Mutations in a nanobody against a fibrillin-domain protein from Rhodosorus marinus

A loop tryptophan, followed directly by a helix lysine, marked one part of a largely hydrophobic site on the target. That target was a plastid lipid-associated protein/fibrillin domain-containing protein from Rhodosorus marinus, and the binder was a nanobody. All structures here were modelled, and every verdict on binding was computed rather than measured.

Target sequence: MEGAFINPVWVTGLKDESSFVERSCRRVIMNASKAKRSSMLKEKVLVSLKGLEKGYGSVVVTDDQDDIIDDLVCDLEDENPEPSAEDSSFMVGRWKLLFTSSSLTRFQKGISGIHSLLPVGKSMDLEQVIEPEDFRSYLVEKVSYFGGALKGDALIDGRYKWLSSNRLSWMPDVLNLWFLRFQAESGWKALGAFRSLEVTYLDYELKIERGEVGQIYIWKRIE

Starting nanobody: QVQLQESGGGLVQAGGSLRLSCAASGRTDNLIWMGWFRQAPGKEREFVATVILFVSILVYADFVKGRFTLSRDNAKNMVYLQMNSLKPEDTAVYYCGAMRLLITSGGIIGELYWGQGTQVTVSS

A model of the two together, with the target as the first chain:
Amino acid sequence: MEGAFINPVWVTGLKDESSFVERSCRRVIMNASKAKRSSMLKEKVLVSLKGLEKGYGSVVVTDDQDDIIDDLVCDLEDENPEPSAEDSSFMVGRWKLLFTSSSLTRFQKGISGIHSLLPVGKSMDLEQVIEPEDFRSYLVEKVSYFGGALKGDALIDGRYKWLSSNRLSWMPDVLNLWFLRFQAESGWKALGAFRSLEVTYLDYELKIERGEVGQIYIWKRIE
Amino acid sequence: QVQLQESGGGLVQAGGSLRLSCAASGRTDNLIWMGWFRQAPGKEREFVATVILFVSILVYADFVKGRFTLSRDNAKNMVYLQMNSLKPEDTAVYYCGAMRLLITSGGIIGELYWGQGTQVTVSS
Repeated sequence: MEGAFINPVWVTGLKDESSFVERSCRRVIMNASKAKRSSMLKEKVLVSLKGLEKGYGSVVVTDDQDDIIDDLVCDLEDENPEPSAEDSSFMVGRWKLLFTSSSLTRFQKGISGIHSLLPVGKSMDLEQVIEPEDFRSYLVEKVSYFGGALKGDALIDGRYKWLSSNRLSWMPDVLNLWFLRFQAESGWKALGAFRSLEVTYLDYELKIERGEVGQIYIWKRIE
Repeated sequence: QVQLQESGGGLVQAGGSLRLSCAASGRTDNLIWMGWFRQAPGKEREFVATVILFVSILVYADFVKGRFTLSRDNAKNMVYLQMNSLKPEDTAVYYCGAMRLLITSGGIIGELYWGQGTQVTVSS
């Protein structure tokens, strides 16, 4: 079967090529401006977090700095390229917490309390792993004790479900630190924030979530 | 609730030795560490040495530099601090501390207990 394309009648239907070119140029210009604006806004957010990412990205922050960060985050959220986080493959991966406005978590207060296990304990970093299958997501709370002489990763295993295309609920099950195993509960104060998080911005590199009272979580992909 | 009773403090000349003892009683089943802290006048309480009970690991503050040795009686809830080569800067009230681990609706909480303290004075 030798197929030839049907004939140039369709080509001669392009009498408004100048109109099409103008729409394409405008669309391209608008798209380039949006991509440039989105990239600029993302950079502004990341720059505003420099020096704050230690201890969950909120070591010492003035009310003015919190307001500036919130405004920048709002601007970036308006440029969210992923309309449905549930349908996005970008959710899967390993994320490091750069910043949170949560008063329960910030300033190295941690999320589980496990940093209180041993003397001079601090919650140093928080990571989130979202797996592609089995609705599994777990948190890795990195802790240090004795002024840094002893370190550990507390793995808080759990399962998630989508409440909507952009709202995620996570239910913890067990916390493991070394050979220690604890039954984890969603009622634990700082873990309770993860019962309902809305994904408000998502691209391959960066994820922003908001809790039920608007508290911000900014995550950066590390795997 | 846990009660901690220290003993063994006193006055000693520089270069001398003392041995501190701490006995824990009450609800000792969930103790996760026991150890020694010290507080000089006008300063905050600082870590000296502890045993992590669930792995039997001993941890010492850097300033100890091998001068102090922590030990425990496995059959009893007792820890001992052997203090050798004492210096005037070791002068402080030495407190026995211990922690019970609690799992609550608000999370994992360490319940910290202190003894009354024992004075160690090192004269030159």

Residues were numbered sequentially along each chain, not by an antibody scheme. Every mutation was made in the binder, on the running best, which was initially the starting design.

Trial 1. Ile52→Ser in CDR2 was paired with Ser105→Asn in CDR3. Ile52 had packed against target Leu118 and Phe146, while Ser105 only grazed Gly187 and Trp188. Predicted binding after these mutations was reduced, and they were dropped. No reliable pose emerged, but a small polar serine plausibly left the hydrophobic pair poorly covered.

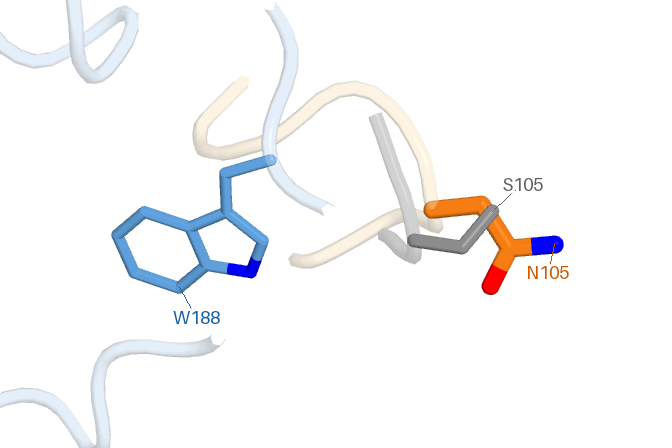
Ser105→Asn beside target Trp188, with the old side chain gray, the new one orange and target residues blue. These views use one predicted model apiece and draw its polar contacts as dashes; some don't hold up in repeat predictions, and the text doesn't count them.

Trial 2. Val59→Leu altered a CDR2 residue resting on target Phe146, and Thr104→Leu a CDR3 residue whose backbone hydrogen-bonded to target Trp188. In a phrase, the prediction was much worse, and neither was kept. The model could not place the variant confidently. Leucine retains the backbone groups, so the earlier contacts did not readily explain the loss.

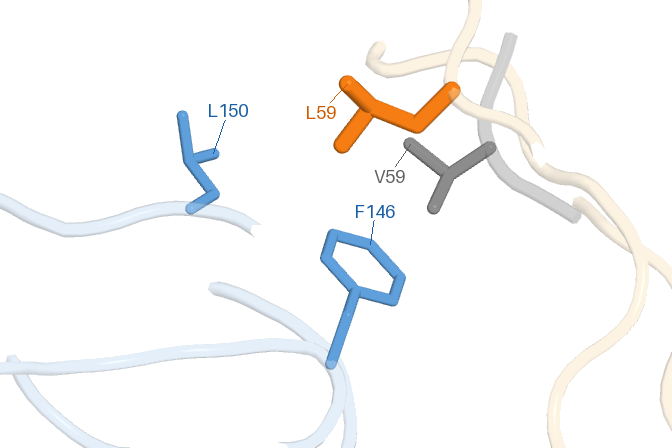
Val59→Leu with target Phe146 and Leu150.

Trial 3. Phe54→Pro in CDR2 accompanied Ile108→Leu in CDR3. Phe54 had lain against target Phe179 and Leu180. Ile108 had shared a backbone hydrogen bond with Ser112 and contacted Gly113, Ile114, Phe182 and Trp188. With this pair, modelled binding came out weaker than for the running best, which stood. The pose was uncertain, leaving the cause unresolved.

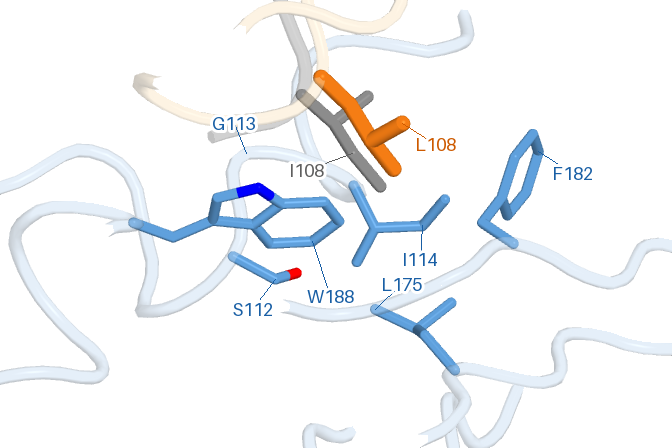
Ile108→Leu among target Ser112, Gly113, Ile114, Phe182 and Trp188.

Trial 4. Ile52→Val and Val59→Leu changed CDR2 residues that both touched target Phe146, with Ile52 also reaching Leu118. They left the nanobody a weaker predicted binder, without a dependable pose, and were discarded. Both mutations preserved hydrophobic character, so shape may have mattered around Phe146 as well.

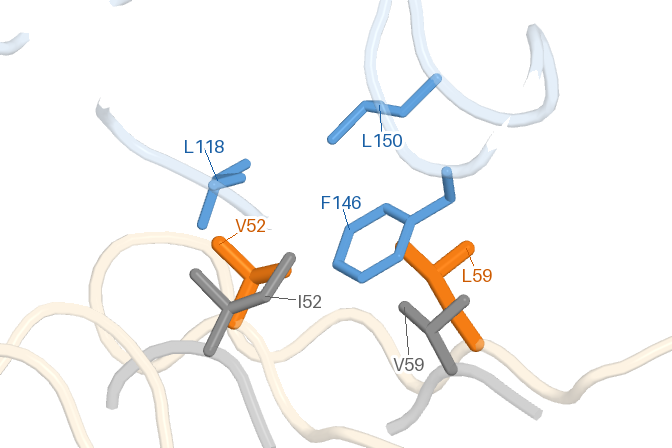
Ile52→Val and Val59→Leu with target Leu118, Phe146 and Leu150.

Trial 5. In CDR3, Leu101→Ile replaced a contact with target Leu117 and Phe182, and Ile103→Asp one with Phe182 and Trp188. The model suggested that these rendered the binder less potent, and they were not retained. No pose was trustworthy. Branching close to the backbone may have fitted poorly at 101, and aspartate may have been unwelcome near target Glu185.

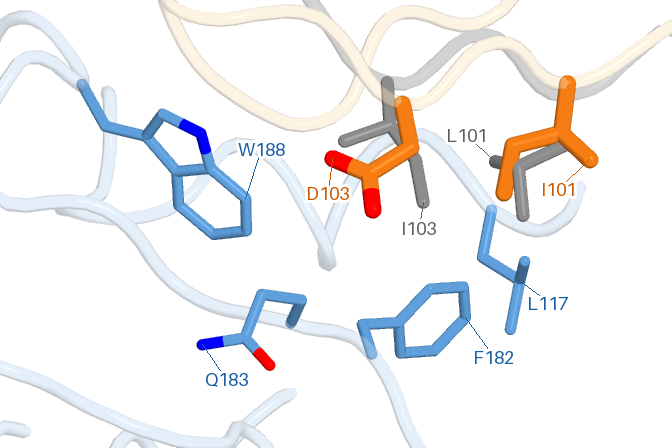
Leu101→Ile and Ile103→Asp, overlaid on the earlier design's pose, with target Leu117, Phe182 and Trp188.

Trial 6. Ser105→His changed the CDR3 residue skimming target Gly187 and Trp188, while Ile108→Leu revisited the one between Ser112, Ile114 and the aromatic residues. Scored against the target, the variant showed essentially no change in predicted affinity, so the starting design remained. His105 hydrogen-bonded to Glu185. Leu108 kept Ile114, Phe182 and Trp188 but lost Gly113 and the Ser112 bond, and these changes may have cancelled.

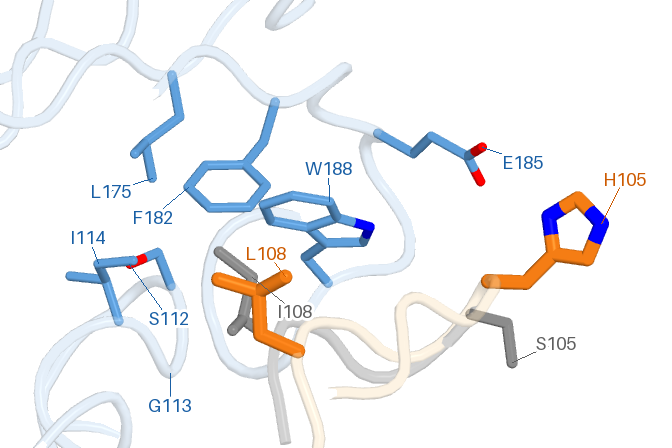
Ile108→Leu and Ser105→His with target Ser112, Ile114, Phe182, Glu185 and Trp188.

Trial 7. Ile52→Asn and Ser105→Gly returned to the CDR2 contact with target Leu118 and Phe146 and the light CDR3 contact near Trp188. Computed binding afterwards was reduced, with no settled pose, and both were rejected. Asparagine probably suited the nonpolar patch poorly, although glycine could also have loosened CDR3.

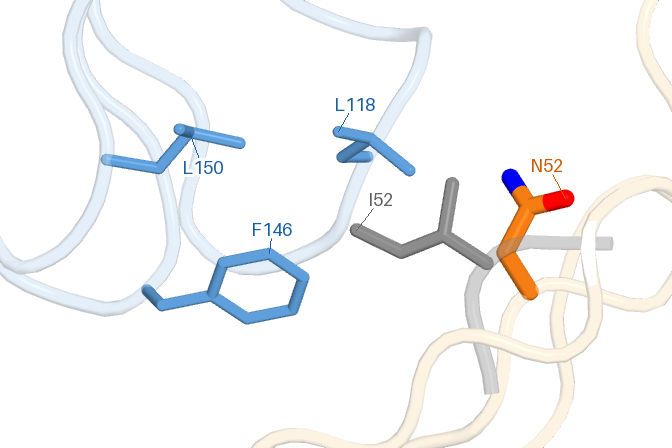
Ile52→Asn with target Leu118, Phe146 and Leu150.

Trial 8. Ile52→Tyr and Phe54→His in CDR2 came with Gly110→Ile in CDR3. The old residues had met target Leu118 and Phe146, Phe179 and Leu180, and, faintly, Ser116, respectively. Summed up, the prediction was far worse, and the running best stayed. No convincing complex formed in the model. Added bulk at 52 or 110 could have obstructed docking, but no mutation was isolated.

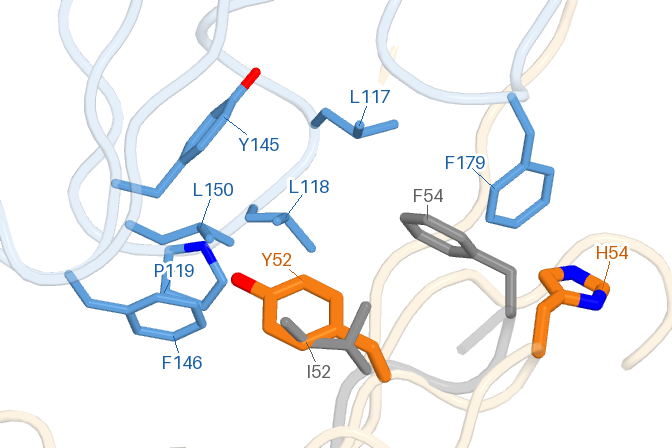
Ile52→Tyr and Phe54→His, overlaid on the earlier design's pose, with target Leu118, Phe146, Leu150 and Phe179.

Trial 9. Val55→Thr altered a CDR2 contact with target Phe179. In CDR3, Leu101→Val shortened the residue against Leu117 and Phe182, and Gly107→Thr enlarged one brushing Ser112 and Trp188. Predicted binding came out far weaker than for the running best, and all were abandoned. The pose was again unreliable. Valine shares isoleucine's early branching, a possible fault at 101, and threonine may have strained the loop at 107.

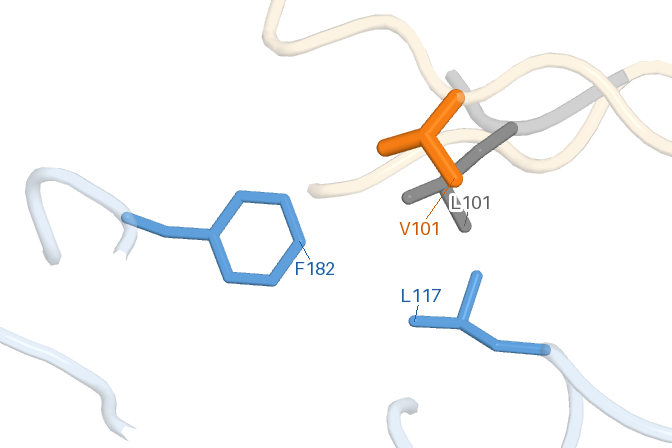
Leu101→Val with target Leu117 and Phe182.

Trial 10. Phe54→Pro and Ile108→Leu were combined with Val55→Asn. The old CDR2 residues had covered target Phe179 and Leu180, and Ile108 had bridged the Ser112 loop to Phe182 and Trp188. The set left the nanobody a stronger predicted binder and became the running best. The pose shifted: Pro54 and Asn55 lay on Phe179, while Leu108 retained only the aromatic contacts. Binder Trp33 and Phe37 gained Phe146, and Phe47 gained Ala149, as Ile32, Ile52 and Val59 lost Leu117, Leu118 and Phe146, respectively. Only Asn55 distinguished this variant from trial 3, so it made the difference in this background, perhaps by accommodating a turn beside proline.

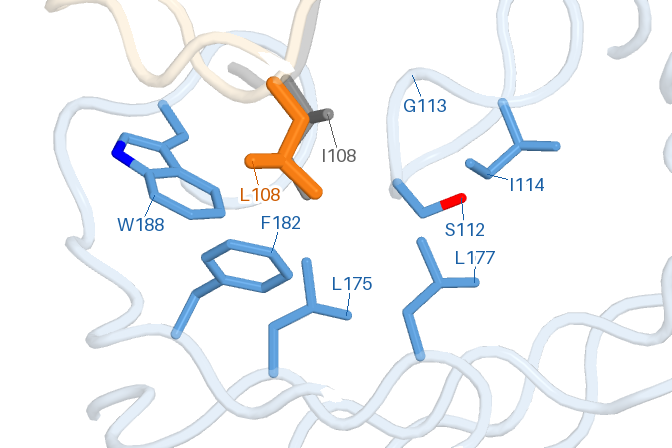
Ile108→Leu among target Ser112, Ile114, Leu177, Phe182 and Trp188.

Trial 11. In CDR3, Leu101→Ala trimmed a residue then touching target Phe182, and Gly106→Asp replaced one barely reaching Trp188 and Lys189. The model indicated a more potent binder, and both were carried forward. Ala101 contacted Leu117 and Phe182, and Asp106 formed a salt bridge with Lys189. The contacts of binder Ile32, Ile52 and Val59 returned, while the previous gains at Trp33, Phe37 and Phe47 disappeared. Charge pairing, closer seating over a smaller side chain, or both could have been responsible.

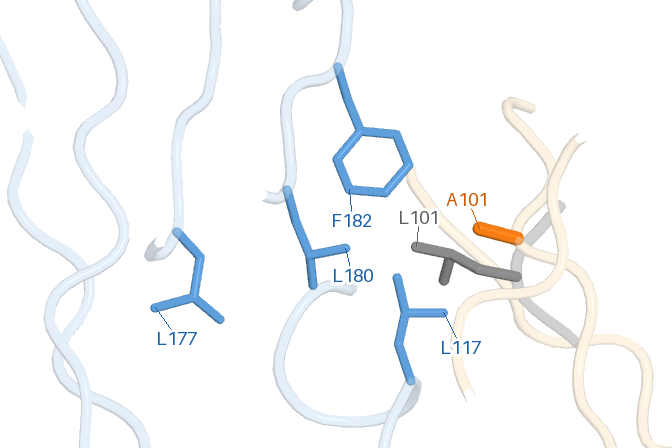
Leu101→Ala with target Leu117, Leu177, Leu180 and Phe182.

Trial 12. Asn55→Asp and Ile57→Thr changed CDR2 residues on target Phe179 and Trp178, respectively. Leu108→Phe enlarged a CDR3 residue then bonded to Ser112 and surrounded by Gly113, Ile114, Leu117, Phe182 and Trp188. Against the target, the variant showed a large loss in predicted affinity and was set aside. Phe108 additionally reached Leu175 and Leu180, but Asp55 merely grazed Trp178 and Thr57 held no stable contact. Binder Ile32 lost Leu180, Ala101 lost Phe182, and the Asp106 salt bridge broke. Added polarity may have detached CDR2, or the larger ring may have displaced CDR3.

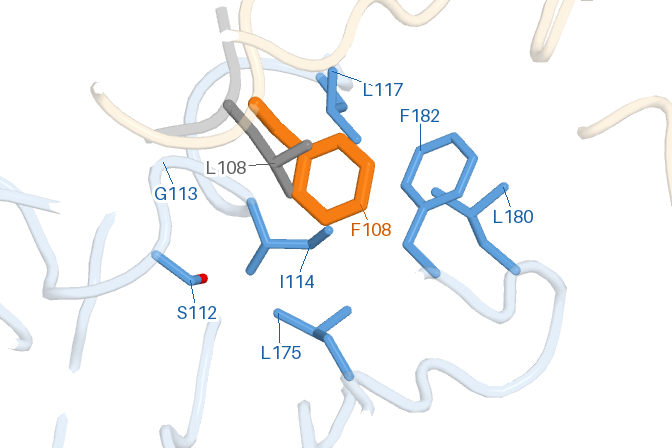
Leu108→Phe among target Ile114, Leu117, Leu175, Leu180 and Phe182.

Trial 13. Ile57→Leu changed the CDR2 contact with target Trp178, and Ala101→Pro the CDR3 contact with Leu117 and Phe182. Predicted binding after these mutations was improved, and both were adopted. Leu57 moved onto Leu150 and Phe179, binder Ile52 gained Phe179, and Pro101 kept alanine's partners. Thr104 lost its backbone bond to Trp188, and Asp106 its packing against Lys189. Better hydrophobic coverage or a stiffer CDR3 may have outweighed those losses.

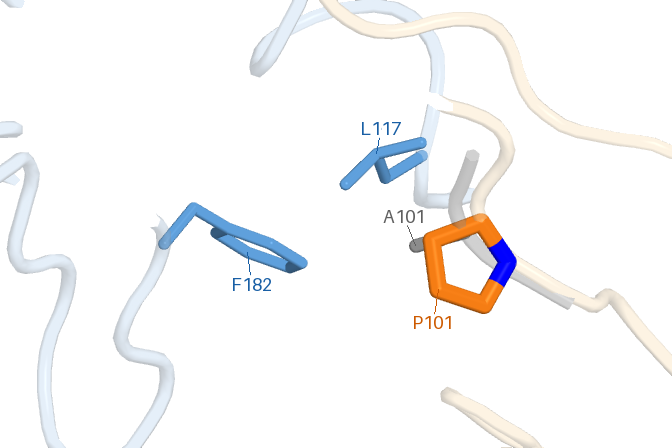
Ala101→Pro with target Leu117 and Phe182.

Trial 14. In CDR3, Met99→Val shortened a residue against target Leu117, and Ile103→Arg replaced one against Trp188. In a word, the prediction was better, and both were kept. Val99 only skimmed Leu117 and Pro119, whereas Arg103 hydrogen-bonded to the Gln183 backbone and formed a salt bridge with Glu185. Binder Trp33 and Phe37 regained Phe146, and Phe37 added Val120. Trp33 lost its bond to Leu117, Val59 left Phe146, and Leu108 left Gly113. Charge complementarity would fit both this result and trial 5, although Arg103 was never tested alone.

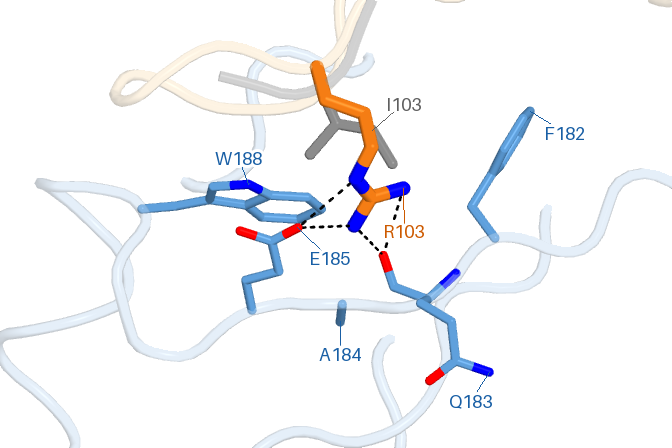
Ile103→Arg with target Phe182, Gln183, Glu185 and Trp188.

This last variant was the overall best, with a confidently modelled interface and far stronger predicted binding than the start. It carried Pro54, Asn55, Leu57, Val99, Pro101, Arg103, Asp106 and Leu108.

Final nanobody: QVQLQESGGGLVQAGGSLRLSCAASGRTDNLIWMGWFRQAPGKEREFVATVILPNSLLVYADFVKGRFTLSRDNAKNMVYLQMNSLKPEDTAVYYCGAVRPLRTSDGLIGELYWGQGTQVTVSS

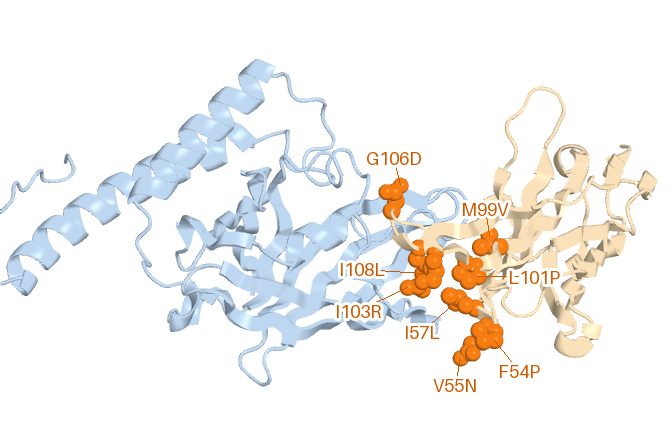
The final complex, with the target pale blue, the binder pale orange and side chains differing from the start as orange spheres.

The predictions favored a hydrophobic centre with complementary charges alongside. Binder Trp33, Phe37, Phe47, Thr50 and Ile52 surrounded target Phe146, while Pro54, Asn55, Leu57 and Val59 covered the patch formed by Leu150, Trp178 and Phe179. In CDR3, the preferred choices were compact alanine or proline at 101 against Phe182, and an aliphatic residue at 108 against Phe182 and Trp188, with backbone bonds to the Ser112 loop. A basic residue at 103 matched target Glu185, and an acidic one at 106 matched Lys189. Disfavored variants included those replacing Ile52 or Val59, or carrying aspartate at 55 or 103, threonine at 57, valine or isoleucine at 101, phenylalanine at 108, or added bulk at 107 or 110. Because mutations came in groups, these preferences applied most securely to the combinations tried.